# Tuning a helical minibinder against acetolactate synthase

The binder covers a patch of β-sheet on a Roseobacteraceae acetolactate synthase, where aromatic side chains lie beside arginines, bordered by loops and the chain's C-terminal tail. The target sequence may represent just one domain of the protein.

Target: MLALTSPALAVDVPSGQPVELQEVLVDNLGTETWLRFRFIAPRIAREWGEIGFADAEPDMVHLCETLALPYIAEYGLKGEVIVISLADRATEFGVADPDATQFFEAYRPVDNTCIWEGL

Starting minibinder, 76 residues: SELEELQSQYDKSDNMFQSVKDRMPKHTVKKLEKRLKDIQDLLDKGKESDIPKIKKKLQDARNLLLGAIEDMSNNQ

Modelled complex:
């Protein structure tokens, strides 16, 4: 049998833009643990991208509910806040990249939903 | 009311910012302080016609804050 492996976790989102998971991190901020789901979304790029924050926000809550919550349950991750980030290119966590466009949102998990944290 | 909700959103962002700002570069702190001050000034006026503007400014400030927190988490 020929197995076709996906090189990345490509995910369908409401805007239809291409999105793939780059990495998942457990980030302990001292008082809270933040679970970071970092995605690549080339179409949000400032110079040629078609997707602004308002268009990407439904995508981010969708990713939180359909990818992050199942991932957290599957791997038994512990954290109070889920951070969804989109970047127009692969970026290194914690290293500022002034050329990269990034969008962030934070959510708190409640049952099978992500409640917007409003930070 | 919607303005009360926006004030609540502002308060959350400002509280988080104050709790972490000592770990941020000075230029980032100045940028966030100005953005947050502009938002509070609009909220203080209480004009419902400013609600779309306040929402947009809050989105922008929150994005900058969350990005800055990510950057400092890998600091040393």
């Amino acid at each position: 049998m020929l197995a076709l492996t996906s090189p990345a976790l490509a995910v369908d989102v409401p805007s239809g833009q291409p999105v793939e998971l780059q990495e998942v991190l457990v980030d302990n901020l001292g008082t809270e643990t933040w679970l970071r789901f970092r995605f690549i979304a080339p179409r949000i790029a400032r110079e040629w991208g078609e997707i602004g924050f308002a268009d990407a926000e439904p995508d981010m809550v969708h990713l939180c509910e359909t990818l992050a919550l199942p991932y957290i349950a599957e791997y038994g991750l512990k954290g109070e806040v889920i951070v969804i980030s989109l970047a127009d290119r692969a970026t290194e966590f914690g290293v500022a990249d002034p050329d990269a466009t990034q969008f962030f949102e934070a959510y708190r998990p409640v049952d099978n939903t992500c409640i917007w944290e409003g930070l | 009311s919607e303005l009360e909700e926006l004030q609540s959103q502002y308060d959350k962002s400002d509280n988080m910012f104050q709790s972490v700002k000592d770990r941020m570069p000075k230029h980032t702190v100045k940028k966030l302080e100005k953005r947050l001050k502009d938002i509070q000034d609009l909220l203080d006026k209480g004009k419902e016609s400013d609600i779309p503007k306040i929402k947009k400014k809050l989105q922008d400030a929150r994005n900058l804050l969350l990005g800055a927190i990510e950057d400092m988490s890998n600091n040393q």

Every structure and outcome here is predicted by computation, and none is measured.

In the starting model, the binder's helix 3 lies across the sheet, while helix 1 reaches target W34 and the tail from W116 to L119. Each variant is made from the best design so far, called the baseline, and compared with it. Mutations are always in the binder.

## 1. Q59→N/G67→F

Q59→N/G67→F ranks lower than the starting design. In the baseline, Q59 rests against target F53, and G67 just grazes target F104. The variant cannot be placed reliably, so its contacts are unknown. Asparagine may fall short of F53, or phenylalanine may crowd a spot where glycine lets the helix sit close.

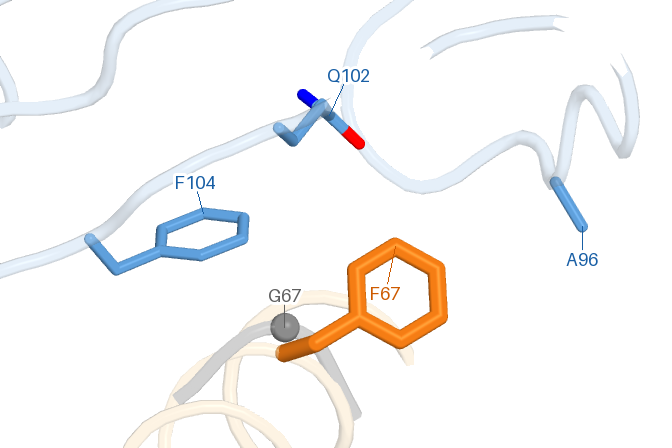
G67→F near target A96, Q102 and F104, with the old side chain in gray, the new one in orange and target residues in blue. Each close-up shows one of several predicted models, with close polar atoms joined by dashes; the text counts only contacts that most of the models share.

## 2. Q9→S/L66→Y/E70→L

With Q9→S/L66→Y/E70→L, the modelled interaction gets much weaker, and no dependable pose emerges. Baseline Q9 leans on target W116, L66 nestles against target W34, F104 and E105, and E70 forms salt bridges with target R36 and R38. Leucine cannot replace that charge pairing, and tyrosine may be too bulky for position 66.

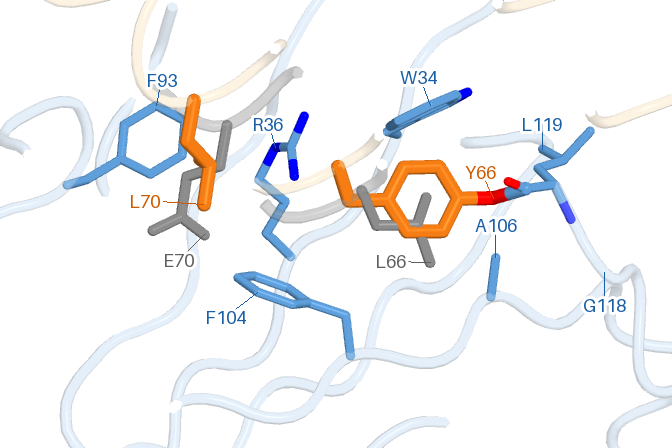
L66→Y/E70→L among target W34, R36, F93 and F104.

## 3. L66→V/G67→L/E70→D

L66→V/G67→L/E70→D is expected to hurt badly. Valine keeps L66's hydrophobicity and aspartate keeps E70's charge, but both are shorter, while leucine adds bulk beside target F104. With the variant's placement uncertain, one possible reading is that the helix is pushed outward just as its side chains lose reach.

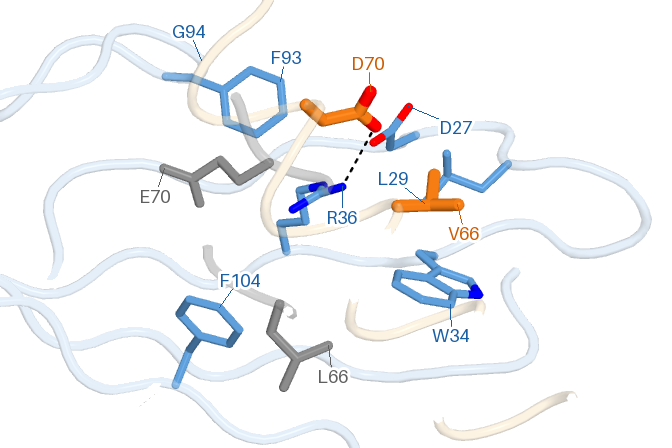
L66→V/E70→D with target W34, R36, F93 and F104.

## 4. R62→A/E70→Y/D71→T

R62→A/E70→Y/D71→T ranks far lower and finds no convincing position on the target. It removes the charges that pair R62 with target E105 and E70 with the target arginines, and alters D71 beside target A96. Lost charge pairing is a plausible cause, though alanine also gives up R62's reach to target W116 and L119.

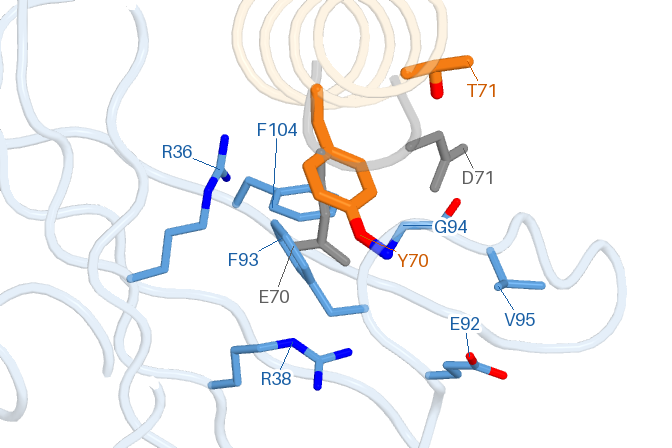
E70→Y/D71→T beside target R36, R38, F93 and V95.

## 5. M16→E/N63→D/E70→K

The predicted interaction weakens sharply with M16→E/N63→D/E70→K, leaving the pose unresolved. Glutamate puts a charge where M16 meets hydrophobic target W34 and L119. Aspartate lacks the hydrogen-bond donor of N63, which bonds to the target backbone at Q102 and F104. Lysine would face the target's positive arginines. Any of these could contribute.

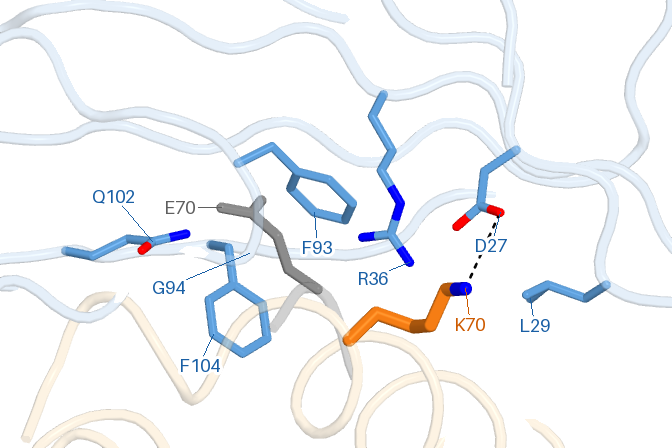
E70→K near target R36, F93 and F104.

## 6. N63→M/L66→R/E70→R

N63→M/L66→R/E70→R falls far below the baseline in rank, without a trustworthy model of the complex. Methionine cannot reproduce N63's hydrogen bonds. The new arginines probably fit poorly too: one brings charge to the patch around target W34 and F104, and the other invites repulsion from target R36 and R38.

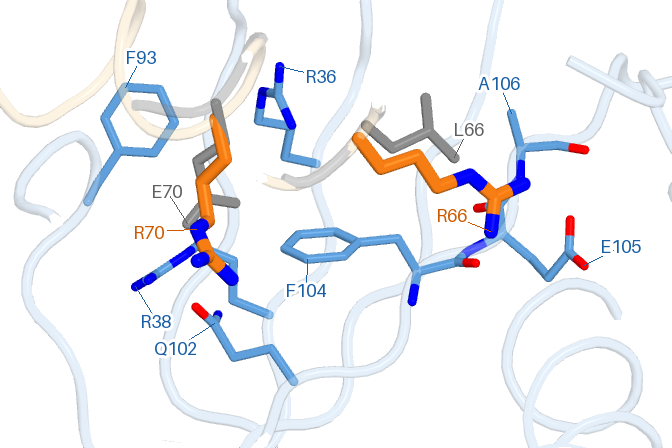
L66→R/E70→R laid onto the baseline pose, with target R36, R38, F104 and E105.

## 7. I69→V/E70→V/N74→S

I69→V/E70→V/N74→S is expected to hurt. Baseline I69 touches target L29 and W34, and N74 hydrogen-bonds to the backbone of target F93. All three side chains shrink, and E70's charge disappears. The pose is too uncertain to explain why the drop is milder than in the earlier E70 variants.

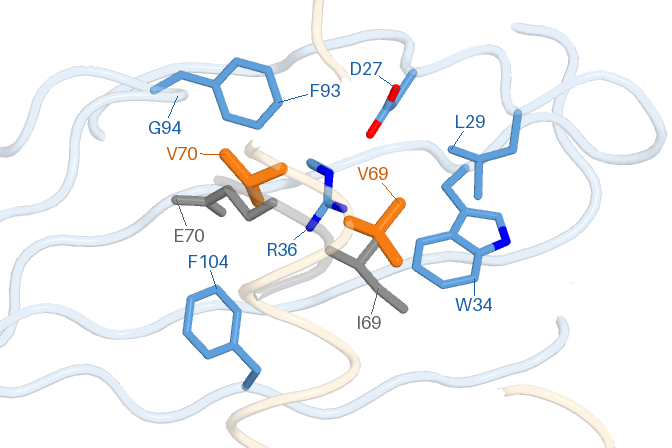
I69→V/E70→V with target L29, W34 and R36.

## 8. S13→I/N74→G

S13→I/N74→G ranks higher and becomes the baseline. S13 and N74 give up hydrogen bonds to the target backbone at L119 and F93, respectively, and their replacements only brush the target. Elsewhere, R62 gains hydrogen bonds to the backbone of target G118 and L119, and L66 now reaches L119. Looser edges may let the centre settle against the tail, but neither mutation can be credited alone.

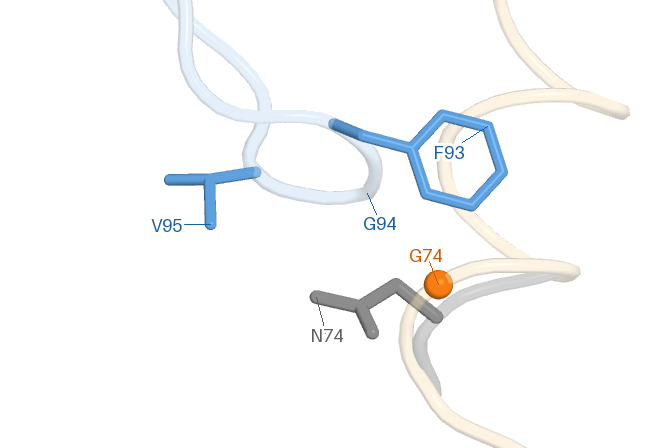
N74→G beside target F93, G94 and V95.

## 9. Q9→V/Q59→W

Q9→V/Q59→W makes the modelled interaction weaker. Valine keeps the contact with target W116, and tryptophan extends from target F53 to F103. R62 trades its hydrogen bond to the backbone of target L119 for one to E117, and gains a salt bridge with target E105. That shift may matter, but the contacts do not clearly explain the decline.

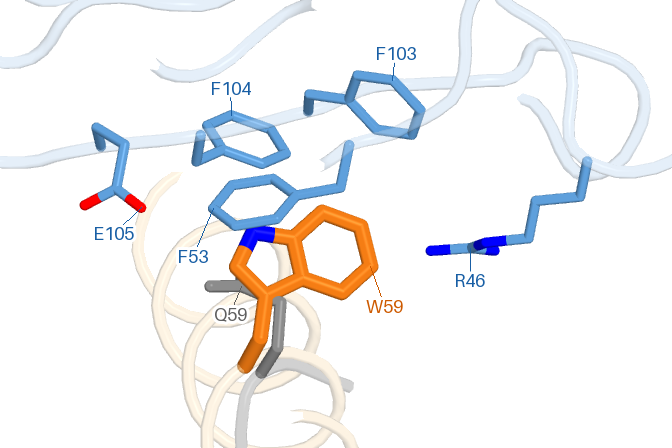
Q59→W near target F53 and F103.

## 10. N63→M/L66→N/I69→V

A steep fall in rank follows N63→M/L66→N/I69→V, and the binder has no well-defined placement. The variant removes the amide that bonds to the target strand, turns L66 polar where it meets target W34, F104 and L119, and trims I69. Exchanging polar and hydrophobic character at 63 and 66 probably mismatches both sites.

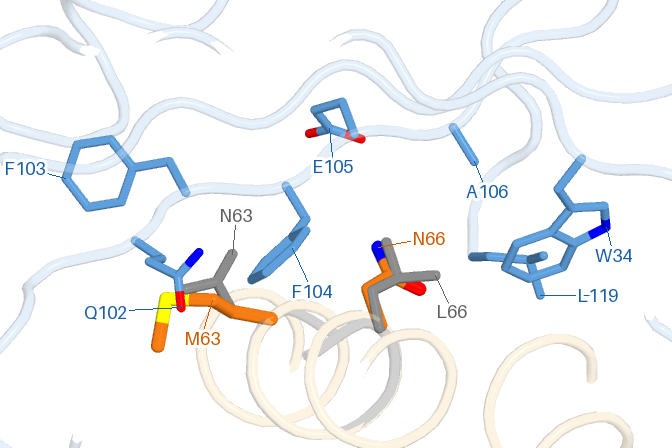
N63→M/L66→N superimposed on the baseline pose, with target W34, Q102, F104 and L119.

## 11. Q9→S/I69→Q

Q9→S/I69→Q is expected to hurt considerably, although N63, L66 and E70 are intact. Serine offers target W116 less surface, and glutamine puts a polar group where isoleucine covers target L29 and W34. Poorer packing is a reasonable inference, with no reliable pose to confirm it.

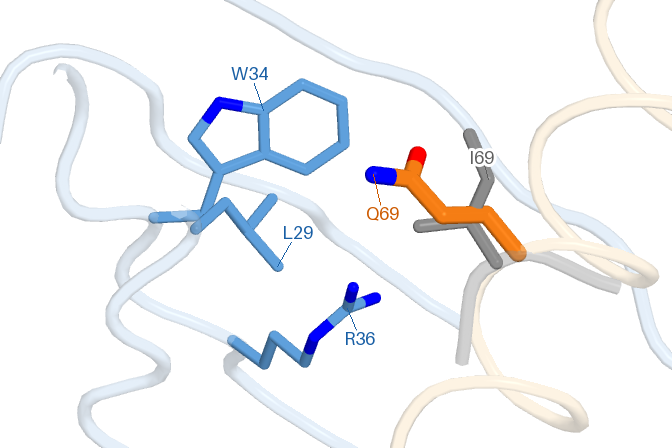
I69→Q with target L29, W34 and R36.

## 12. Q9→W/Q59→A/N75→T

Q9→W/Q59→A/N75→T ranks below the baseline. Tryptophan lies against target W116 and G118 and hydrogen-bonds to the latter's backbone. However, alanine lets go of target F53, and threonine loses N75's faint touch on target G94. As in variant 9, R62 loses its bond to target L119 while gaining E105 and E117. The losses apparently outweigh the gains.

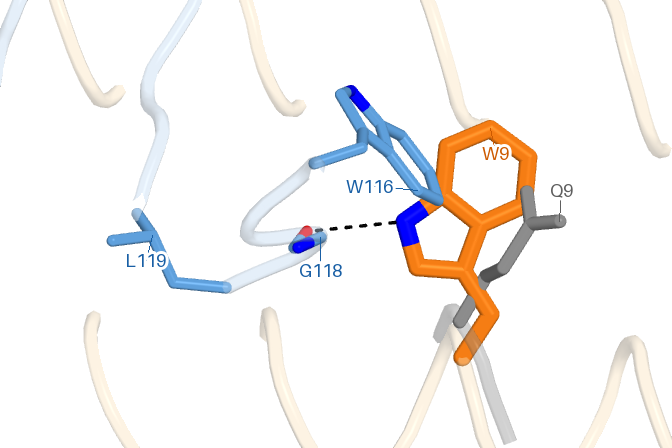
Q9→W beside target W116, G118 and L119.

## 13. N63→H/E70→D

With N63→H/E70→D, predicted binding is far weaker and the pose is in doubt. Histidine can still hydrogen-bond and aspartate is still negative, but their shapes differ from the originals. The target backbone at Q102 and F104, or target R36 and R38, may demand exact geometry as well as suitable chemistry.

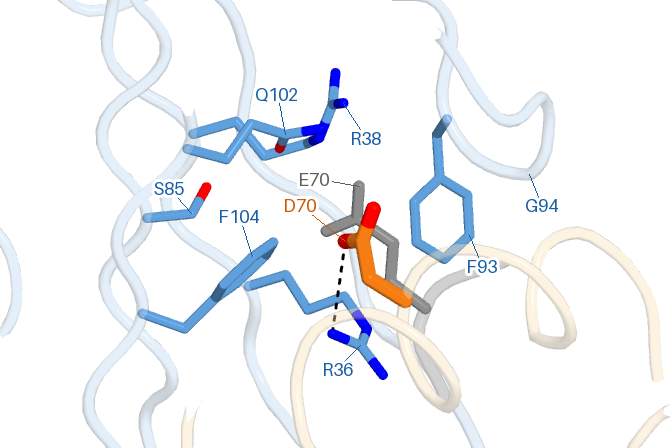
E70→D near target R36, R38 and F93.

## 14. N15→D/R35→K/D71→I

N15→D/R35→K/D71→I makes the modelled interaction stronger, and all three mutations carry forward. Where D71 meets only target A96, isoleucine spreads across G94, V95 and A96, and binder N75 gains a hydrogen bond to the backbone of target G94. A hydrophobic side chain plausibly suits this nonpolar loop. Positions 15 and 35 make no lasting target contact, though they could contribute indirectly.

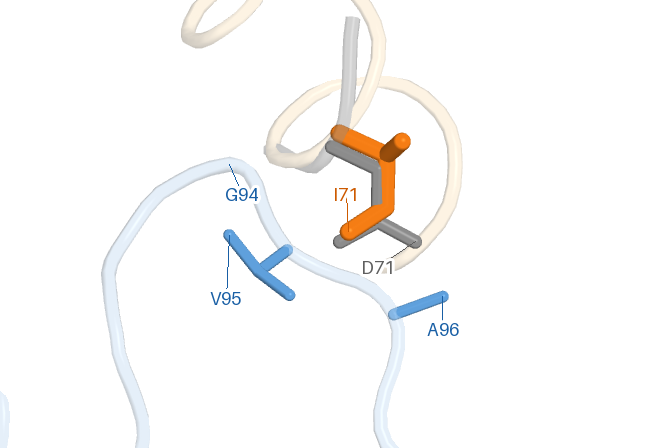
D71→I alongside target G94, V95 and A96.

## 15. K12→Q/N63→V/I69→V

K12→Q/N63→V/I69→V ranks much lower, with no settled arrangement on the target. Baseline K12 hydrogen-bonds to the backbone of target E117, which glutamine may not reach. Valine cannot make N63's side-chain hydrogen bonds, and at 69 it offers target L29 and W34 less surface. Their separate costs are unknown.

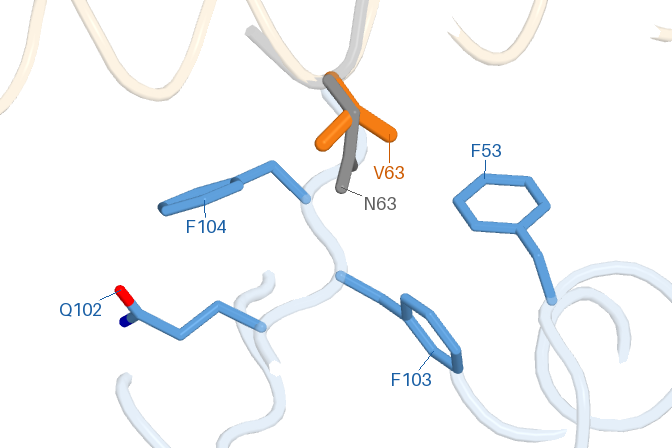
N63→V near target Q102, F103 and F104.

## 16. Q59→V/S73→N/N75→T

Q59→V/S73→N/N75→T is expected to hurt greatly. Valine still meets target F53, and asparagine preserves S73's hydrogen bond to target D27. Threonine loses N75's bond to the backbone of target G94, while R62 and L66 pick up contacts with target A106. These modest changes do not account for so large a drop.

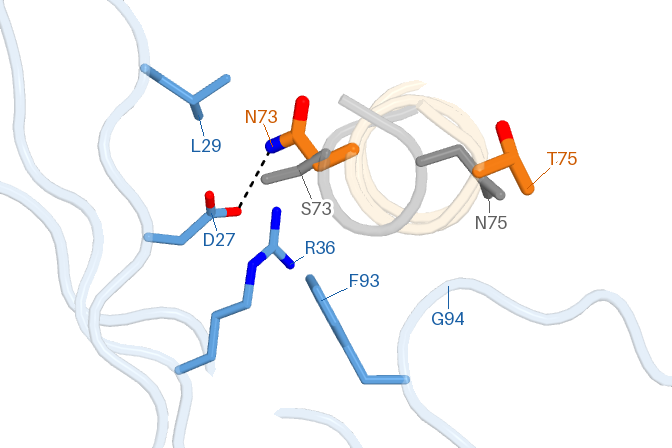
S73→N/N75→T with target D27, F93 and G94.

## 17. R62→K/E70→W

The computed interaction gets far weaker with R62→K/E70→W, and its geometry is unreliable. Lysine stays positive but lacks the branched head that suits R62 to the backbone of target G118 and L119. Tryptophan is bulky and cannot form E70's salt bridges. Both anchors may suffer.

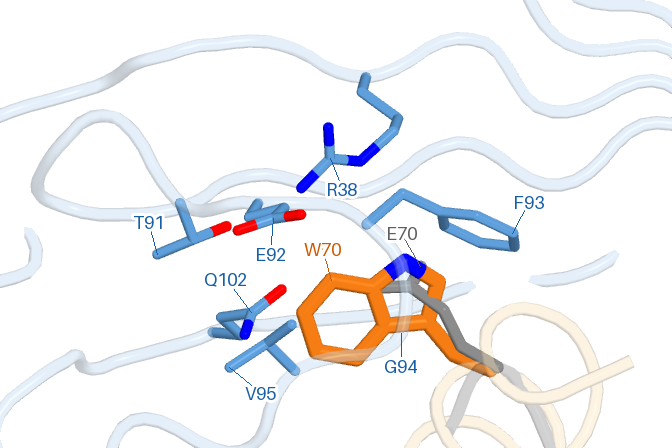
E70→W among target R38, F93 and Q102.

## 18. Q59→R/R62→Y

Q59→R/R62→Y ranks far lower. Arginine at 59 keeps target F53 and adds a salt bridge to target E57. Tyrosine retains target W116 but loses R62's hold on G118 and L119. Farther along the helix, E70 parts from target R36 and N75 loses its bond to target G94, suggesting a wider disturbance that the new salt bridge cannot offset.

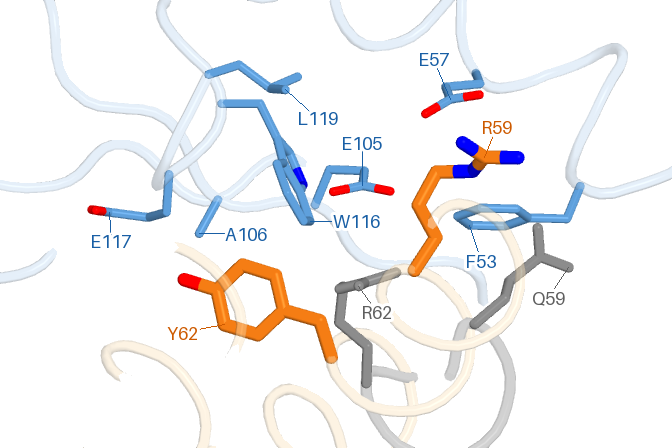
Q59→R/R62→Y with target F53, E57, W116 and L119.

## What the target wants

The best design is variant 14, which carries S13→I/N15→D/R35→K/D71→I/N74→G. It ranks far above the start, and its interface is predicted with confidence.

Final sequence: SELEELQSQYDKIDDMFQSVKDRMPKHTVKKLEKKLKDIQDLLDKGKESDIPKIKKKLQDARNLLLGAIEIMSGNQ

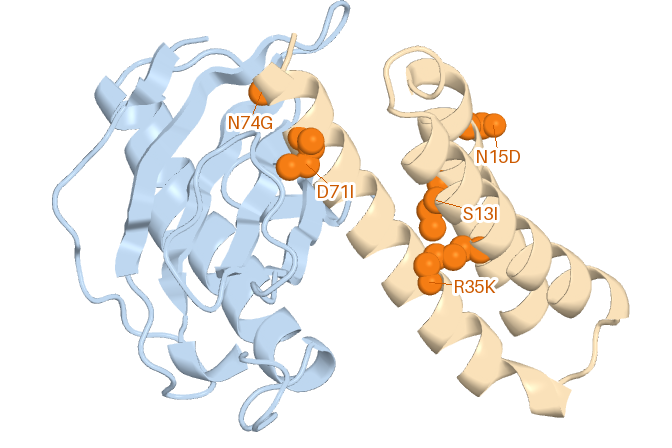
The final complex, with the target in pale blue, the binder in pale orange and side chains that differ from the start as orange spheres.

The predictions favor preserving the centre of helix 3, though no mutation is tested alone. That means arginine at 62 for the target's tail, asparagine at 63 for the strand backbone, and leucine at 66 and isoleucine at 69 for the hydrophobic patch around target W34. At 70, they favor glutamate's charge and length opposite target R36 and R38.

Around that centre, they favor a hydrophobic isoleucine at 71 against the target's G94–A96 loop, with S73 and N75 supplying hydrogen bonds and Q59 covering target F53. On helix 1, Q9, K12 and M16 hold the tail through packing and a backbone hydrogen bond. I13 and G74 are favored as a pair despite making little contact.

The models argue against shortening the central side chains, removing or reversing their charges, or making 66 and 69 polar. Variants with added bulk at 67 also rank lower. An extra contact at 9 or 59 is no assurance of stronger predicted binding, particularly when R62 loses its bond to the end of the target's tail.